# Editing a nanobody against a DUF3768 domain protein

A methionine on one of the target's strands marks this binding site, with helices to one side and polar loops to the other. The target is a DUF3768 domain-containing protein from Roseobacteraceae, and the binder is a 125-residue nanobody. All structures and binding effects here come from computation, not experiment.

Target sequence: MAQSDFILTEEEQDAARIGQIAAQNDAFRTSGGQDRVVKGQLVMTRGVAALSPDVIGMLVQRLVTFDDFTEENDPYGDHCFGVIRFCEAGTEHRFFWKIDLFDVAYQFGSEDAANAEVTRRVLTLMLPEEY

Starting nanobody: QVQLQESGGGLVQAGGSLRLSCAASGGIFKFFTMGWFRQAPGKEREFVAASNASGDSTYYADSVRGRFTISRDNAKNTVYLEMNSLKPEDTAVYYCAAGLGSPETVYGEETYYFWGQGTQVTVSS

The predicted pose of the binder on its target:
Amino acid sequence: MAQSDFILTEEEQDAARIGQIAAQNDAFRTSGGQDRVVKGQLVMTRGVAALSPDVIGMLVQRLVTFDDFTEENDPYGDHCFGVIRFCEAGTEHRFFWKIDLFDVAYQFGSEDAANAEVTRRVLTLMLPEEY
Amino acid sequence: QVQLQESGGGLVQAGGSLRLSCAASGGIFKFFTMGWFRQAPGKEREFVAASNASGDSTYYADSVRGRFTISRDNAKNTVYLEMNSLKPEDTAVYYCAAGLGSPETVYGEETYYFWGQGTQVTVSS
């Protein structure tokens, strides 16, 4: 039976849409906000901006290479949140990043999150206590 | 915290050239968009030029395009502004800035989280 002959089920349509959003979130994040199609802003909180240069550099590097999506942190599979962990002197430190999706004026939520033409992203690097 | 230190300002006659330098702290320089802004007396601070992290995309205000060149040396954690064909209207305090930007946002001050103290450039007629 050829599946290409049928309209996608509601569940298949939802999964495809989530996959499109995730791919666009990945393109924005891994390009460091420089993607030509998926547009937006990268920002850091005051708490992150106050960290040492070495820590900030490590965070940005791990942000753009991040692939540690878990069911706990990414339950919908849309790649809009992640936890960056690293150990220093026996202490584990945690940092969060998240992507919020807006309309082109950054005033309201996106009208169609899977359509990059009408969506603008804001990726925020933050301390856990700033979430 | 990231610290930025400008140098290379001074007095120059119209038509002359100057090269500004901005040294950035630590190994994080290679991840930042670097920008130059300027503020003349009695005016708002305005965008001059920016370079993305890799240095392969550069951006200029229309008033300086073709006369100013931004470049960066990631091994030295330094960004440069080469200023040629200087005019009296280029007289200003020039600020180095670092931030996380995109092609759409590099022109706005809000993209830049770290700022230098500024260096004076004076162009005499």
């Amino acid at each position: 039976m050829a599946q290409s002959d049928f309209i996608l089920t509601e569940e298949e349509q939802d999964a495809a849409r989530i996959g499109q959003i995730a791919a666009q979130n990945d393109a924005f994040r891994t390009s460091g906000g420089q993607d030509r199609v998926v547009k937006g802003q990268l920002v850091m909180t005051r708490g992150v901006a106050a960290l040492s240069p070495d820590v900030i550099g490590m965070l940005v590097q791990r942000l753009v290479t991040f692939d540690d999506f878990t069911e706990e942190n990414d339950p919908y599979g849309d790649h809009c949140f992640g936890v960056i962990r690293f150990c220093e002197a026996g202490t584990e430190h945690r940092f969060f990043w998240k992507i919020d999706l807006f309309d082109v004026a950054y005033q309201f939520g996106s009208e169609d999150a899977a359509n990059a033409e009408v969506t603008r992203r804001v990726l925020t690097l933050m301390l856990p206590e700033e979430y | 915290q990231v610290q930025l230190q400008e140098s290379g300002g001074g007095l120059v006659q119209a038509g002359g050239s100057l090269r500004l330098s901005c040294a950035a702290s630590g190994g994080i320089f290679k991840f930042f968009t670097m920008g130059w802004f300027r503020q003349a007396p009695g005016k708002e601070r305005e965008f001059v030029a920016a370079s993305n992290a890799s240095g392969d995309s550069t951006y200029y205000a229309d008033s300086v395009r073709g006369r100013f060149t931004i470049s960066r040396d990631n091994a030295k954690n330094t960004v440069y502004l080469e200023m040629n064909s200087l005019k009296p209207e280029d007289t200003a305090v020039y600020y180095c800035a670092a931030g996380l930007g995109s092609p759409e946002t590099v022109y706005g001050e809000e993209t830049y989280y770290f700022w230098g103290q500024g260096t004076q450039v004076t162009v005499s007629s």

Numbering runs sequentially along each chain. Initially, the binder's CDR3 lies along the strand carrying that methionine, Met44, while CDR1 rests against the target helix bearing Ile56 and Val60. Each mutant is built on and compared with the reference, the best design up to that point.

## S57D + Y113Q

With S57D + Y113Q, predicted binding is stronger, and the mutant becomes the reference. In CDR2, Ser57 has no lasting contact, whereas Asp57 forms a salt bridge with target Arg36. In CDR3, Gln113 still touches target Met44 but gives up the tyrosine's backbone hydrogen bond there and its packing against Val43. The charge pair plausibly helps, although neither edit is tested alone.

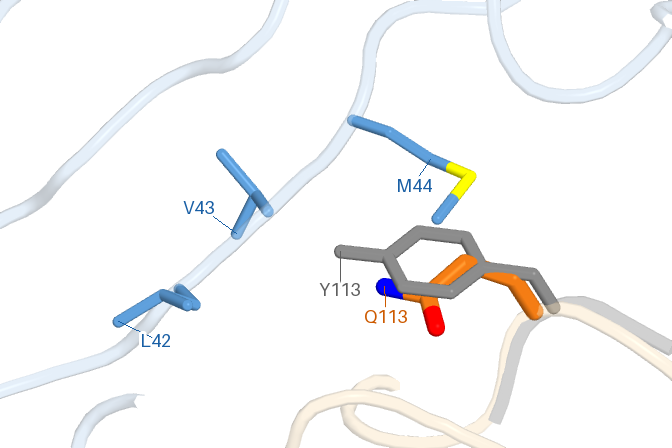
Y113Q beside target Leu42, Val43 and Met44, with the old side chain gray, the new one orange and target residues blue. Dashes in these pictures mark polar contacts in a single prediction; the text follows the consensus of the predictions, so the two can differ.

## K30L + Q113Y

K30L + Q113Y ranks far worse. Lys30 in CDR1 has no stable contact to lose, and Gln113 lies against target Met44. The mutant cannot be placed reliably on the target, so contacts cannot show which edit is responsible.

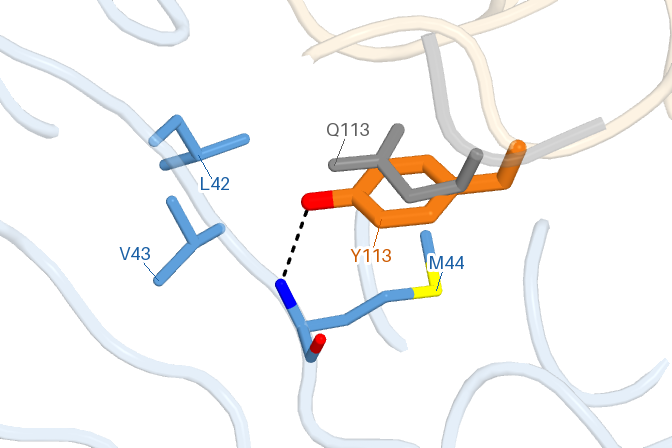
Q113Y with target Leu42, Val43 and Met44.

## T111I

Predicted affinity rises with T111I, which is carried forward. Thr111 in CDR3 makes no persistent contact, and isoleucine just reaches target Gln41. Elsewhere, backbone hydrogen bonds form from binder Phe31, Leu100 and Ser102 to target Gln34, Leu42 and Gly33, respectively, while some other contacts lapse. The benefit may come from how the loop settles.

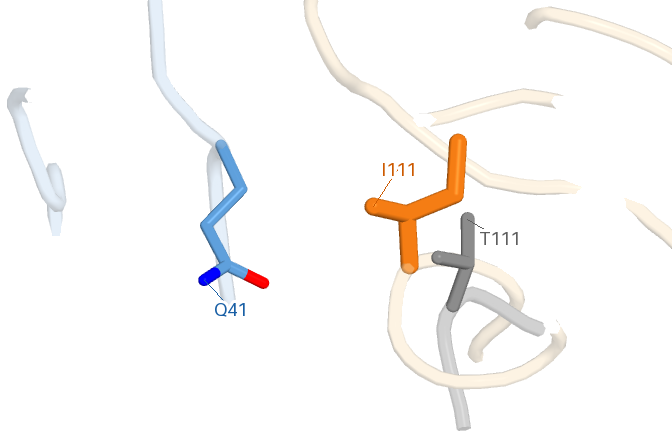
T111I with target Gln41.

## T105V

The T105V mutant ranks worse. Thr105 in CDR3 grazes target Gly40 and Tyr106; valine, similar in shape but lacking the hydroxyl, holds neither. Binder Ser102 also loses contacts with target Gly33 and Lys39, suggesting that the polar side chain helps position the loop.

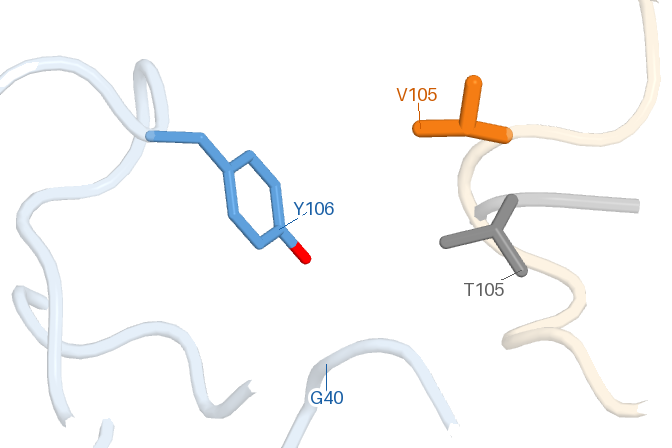
T105V with target Gly40 and Tyr106.

## I111L

I111L makes predicted binding much weaker. Leucine packs more fully against target Gln41, yet binder Phe31 and Ser102 lose hydrogen bonds to target Gln34 and Gly33. Moving the side-chain branch outward may shift the loop at its neighbors' expense.

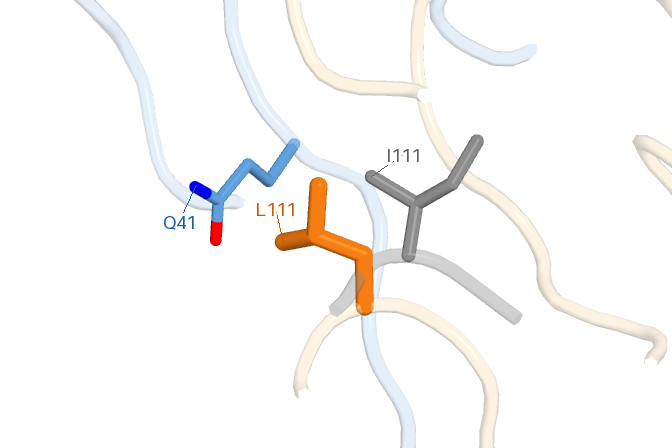
I111L with target Gln41.

## F32Y

For F32Y, predicted affinity falls. Phe32 in CDR1 lightly touches target Gln34 and Met44, while tyrosine keeps no regular contact, and binder Phe31 leaves target Gln61. The added hydroxyl may be poorly accommodated beside this largely nonpolar surface.

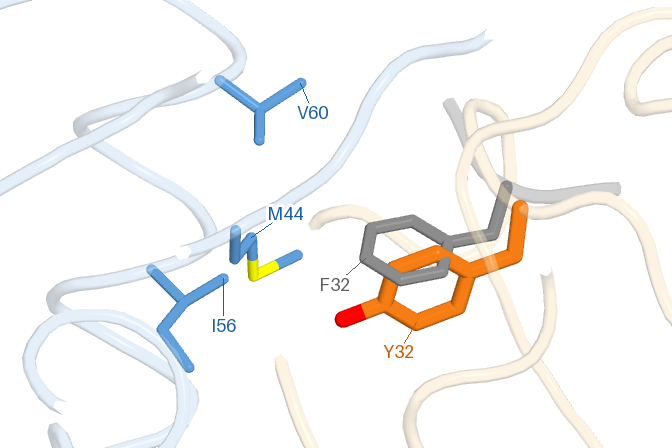
F32Y with target Met44, Ile56 and Val60.

## P103D

P103D ranks better and gives the new reference. Pro103 in CDR3 only brushes target Gln34 and Asp35, whereas aspartate forms a salt bridge with target Lys39. Binder Glu104 loses its own bridge to that lysine, so the gain may reflect a better-placed negative charge.

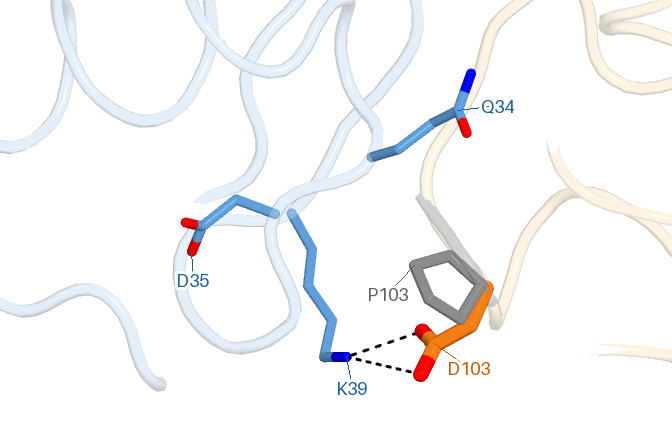
P103D with target Gln34, Asp35 and Lys39.

## I111V

Predicted binding is weaker with I111V. Ile111 packs against target Gln41 in the current reference, and the shorter valine scarcely reaches it. Binder Phe31 and Ala53 also lose backbone hydrogen bonds to target Gln34. Since threonine, leucine and valine all fare worse than isoleucine, both length and branching seem to matter.

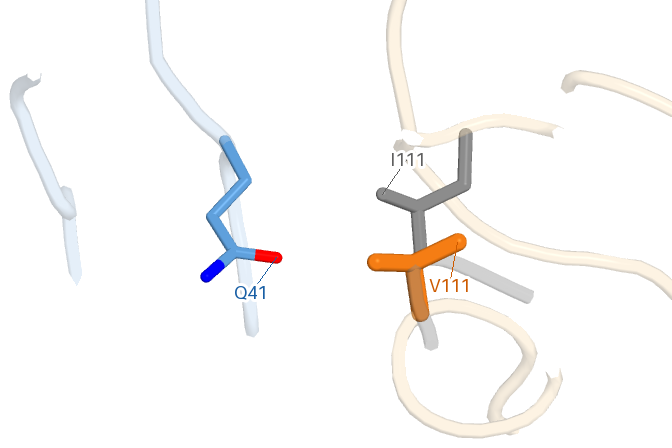
I111V with target Gln41.

## G101A

With G101A, predicted affinity falls sharply. Gly101 in CDR3 sits close to target Gly32, Gly33, Gln34, Gly40 and Gln41; alanine retains only a light touch on Gln34. Binder Phe31 and Ala53 again lose their bonds to that glutamine. Even a methyl group may be too large here, or the loop may need glycine's backbone freedom.

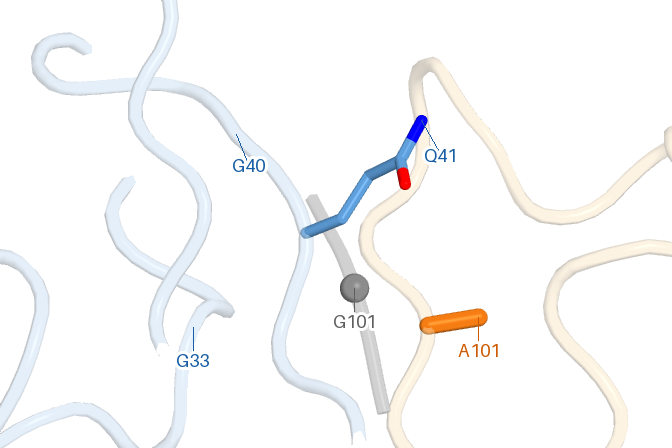
G101A with target Gly33, Gly40 and Gln41.

## G27N + Q113H

The G27N + Q113H mutant ranks far worse. Gly27 in CDR1 skims target Pro53, Asp54 and Gly57, but asparagine skims only Asp54. His113 replaces the glutamine's present hydrogen bond to the target's Met44 backbone with one to Leu42, and packs against Val43. Either change could disturb the fit.

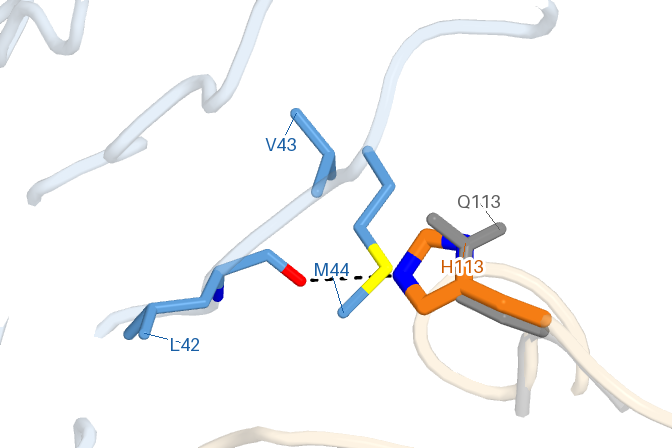
Q113H with target Leu42, Val43 and Met44.

## D57F + F114G

Predicted binding is far weaker for D57F + F114G. Phe57 lies against target Arg36 but cannot replace the salt bridge. At the end of CDR3, glycine removes the ring that covers target Met44 and Ala49. Both losses are plausible costs, and their shares are unknown.

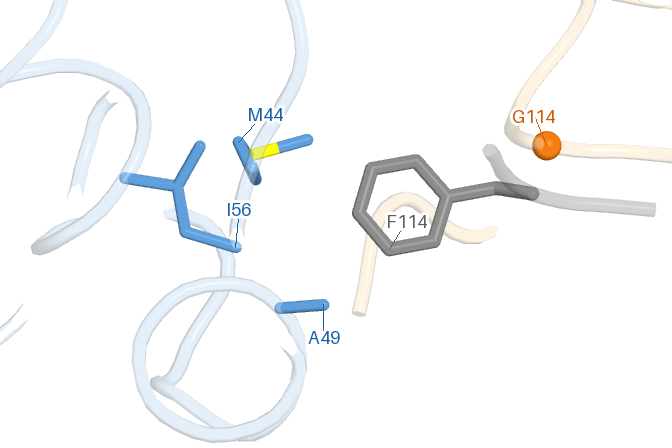
F114G with target Met44, Ala49 and Ile56.

## D57S + Q113Y

D57S + Q113Y, which restores both starting residues, ranks far worse. Ser57 loses the salt bridge to target Arg36, while Tyr113 keeps the hydrogen bond to the target's Met44 backbone. This points toward the aspartate's importance, without excluding a cost from tyrosine.

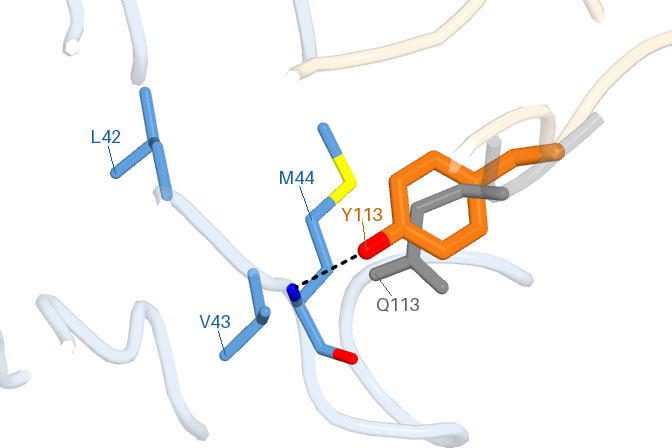
Q113Y with target Leu42, Val43 and Met44.

## L100Q

L100Q lowers predicted affinity. In CDR3, glutamine preserves both the leucine's backbone hydrogen bond and its packing with target Leu42, so the local contacts do not explain the result. A polar amide may simply suit this nonpolar neighbor less well.

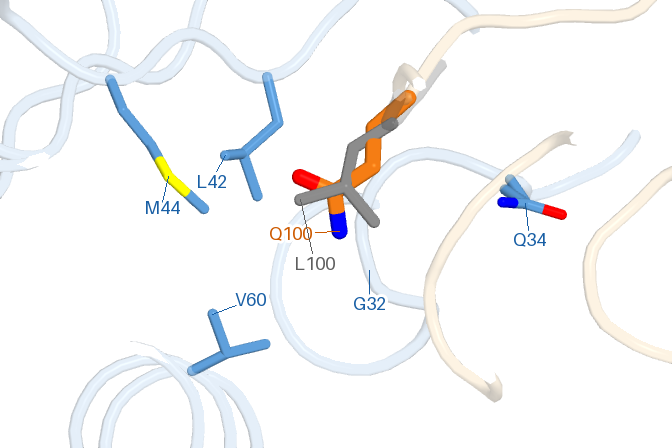
L100Q with target Gly32, Gln34, Leu42, Met44 and Val60.

## T33I + E104D

T33I + E104D ranks better, and both edits are kept. In CDR1, isoleucine turns the threonine's slight contact with target Gln34 into fuller packing. In CDR3, the shorter Asp104 preserves the glutamate's salt bridge to target Arg120 and its contact with Lys39. Binder Phe114 also gains contact with target Ile56. Closer packing may explain the gain, but neither edit can be credited separately.

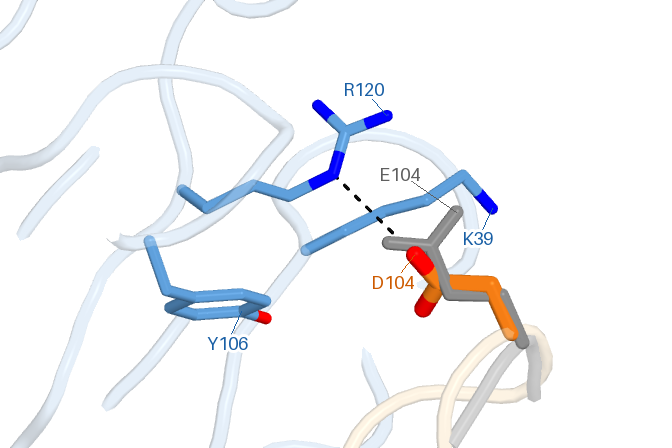
E104D with target Lys39, Tyr106 and Arg120.

## F31P + S102A

With F31P + S102A, predicted binding is weaker, and the nanobody adopts a different pose. Pro31 touches target Gly32 and Val60 but loses the phenylalanine's contact with Gln61 and backbone hydrogen bond to Gln34. Ala102 merely brushes target Gln41 and Val43, without the serine's bonds to Gly33 and Gly40. Proline lacks a backbone NH and alanine a hydroxyl, so either could unsettle the interface.

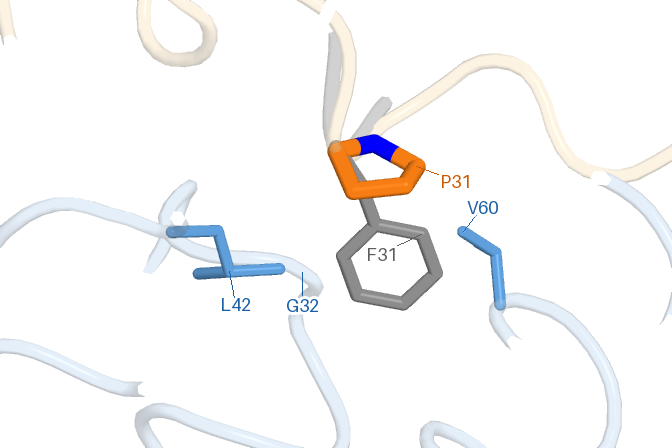
F31P with target Gly32, Leu42 and Val60, the old binder laid onto the new pose.

## G101Y + S102Y

G101Y + S102Y ranks far worse and yields no trustworthy pose. In the reference, these small CDR3 residues fit closely against target Gly33 and Gly40. Two aromatic rings probably cannot fit there, consistent with the cost of alanine alone at binder position 101.

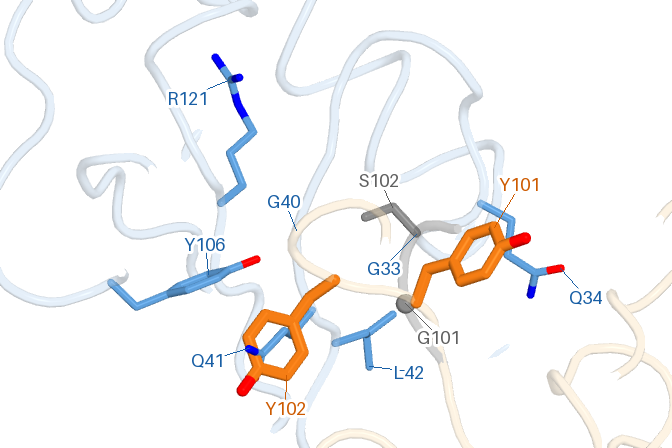
G101Y + S102Y with target Gly33, Gln34, Gly40, Gln41, Leu42, Tyr106 and Arg121, the mutant laid onto the earlier design's pose.

## The final design

The best design is the reference established by T33I + E104D. It carries T33I + S57D + P103D + E104D + T111I + Y113Q, ranks far better than the start, and has a confidently predicted interface.

Final nanobody: QVQLQESGGGLVQAGGSLRLSCAASGGIFKFFIMGWFRQAPGKEREFVAASNASGDDTYYADSVRGRFTISRDNAKNTVYLEMNSLKPEDTAVYYCAAGLGSDDTVYGEEIYQFWGQGTQVTVSS

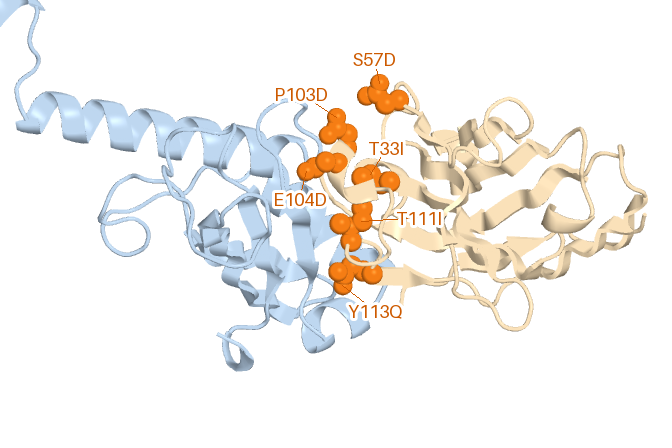
The whole final complex, with the target pale blue, the binder pale orange and side chains that differ from the start as orange spheres.

## What this target wants from a binder

The predictions favor acidic side chains at binder positions 57, 103 and 104, facing target Arg36, Lys39 and Arg120. They also favor a small Gly101 and Ser102, allowing close approach to target Gly33 and Gly40, with Leu100 pairing its backbone against target Leu42 and a polar Thr105 nearby.

Nonpolar packing completes the modelled interface. Binder Ile28 and Phe31 cover the target helix, Phe32 and Phe114 meet target Met44, and Ile33 and Ile111 rest against target Gln34 and Gln41. Evidence is most direct for Asp103, Ile111, Gly101, Leu100, Thr105 and Phe32, each tested singly; Gln113 is favored only in combinations.

The predictions argue against bulk at binder position 101, added polarity at 32 or 100, and removal of the hydroxyl at 105. Even conservative replacements of Ile111 fare worse, so a fuller local contact is worth little if the surrounding backbone hydrogen bonds are lost.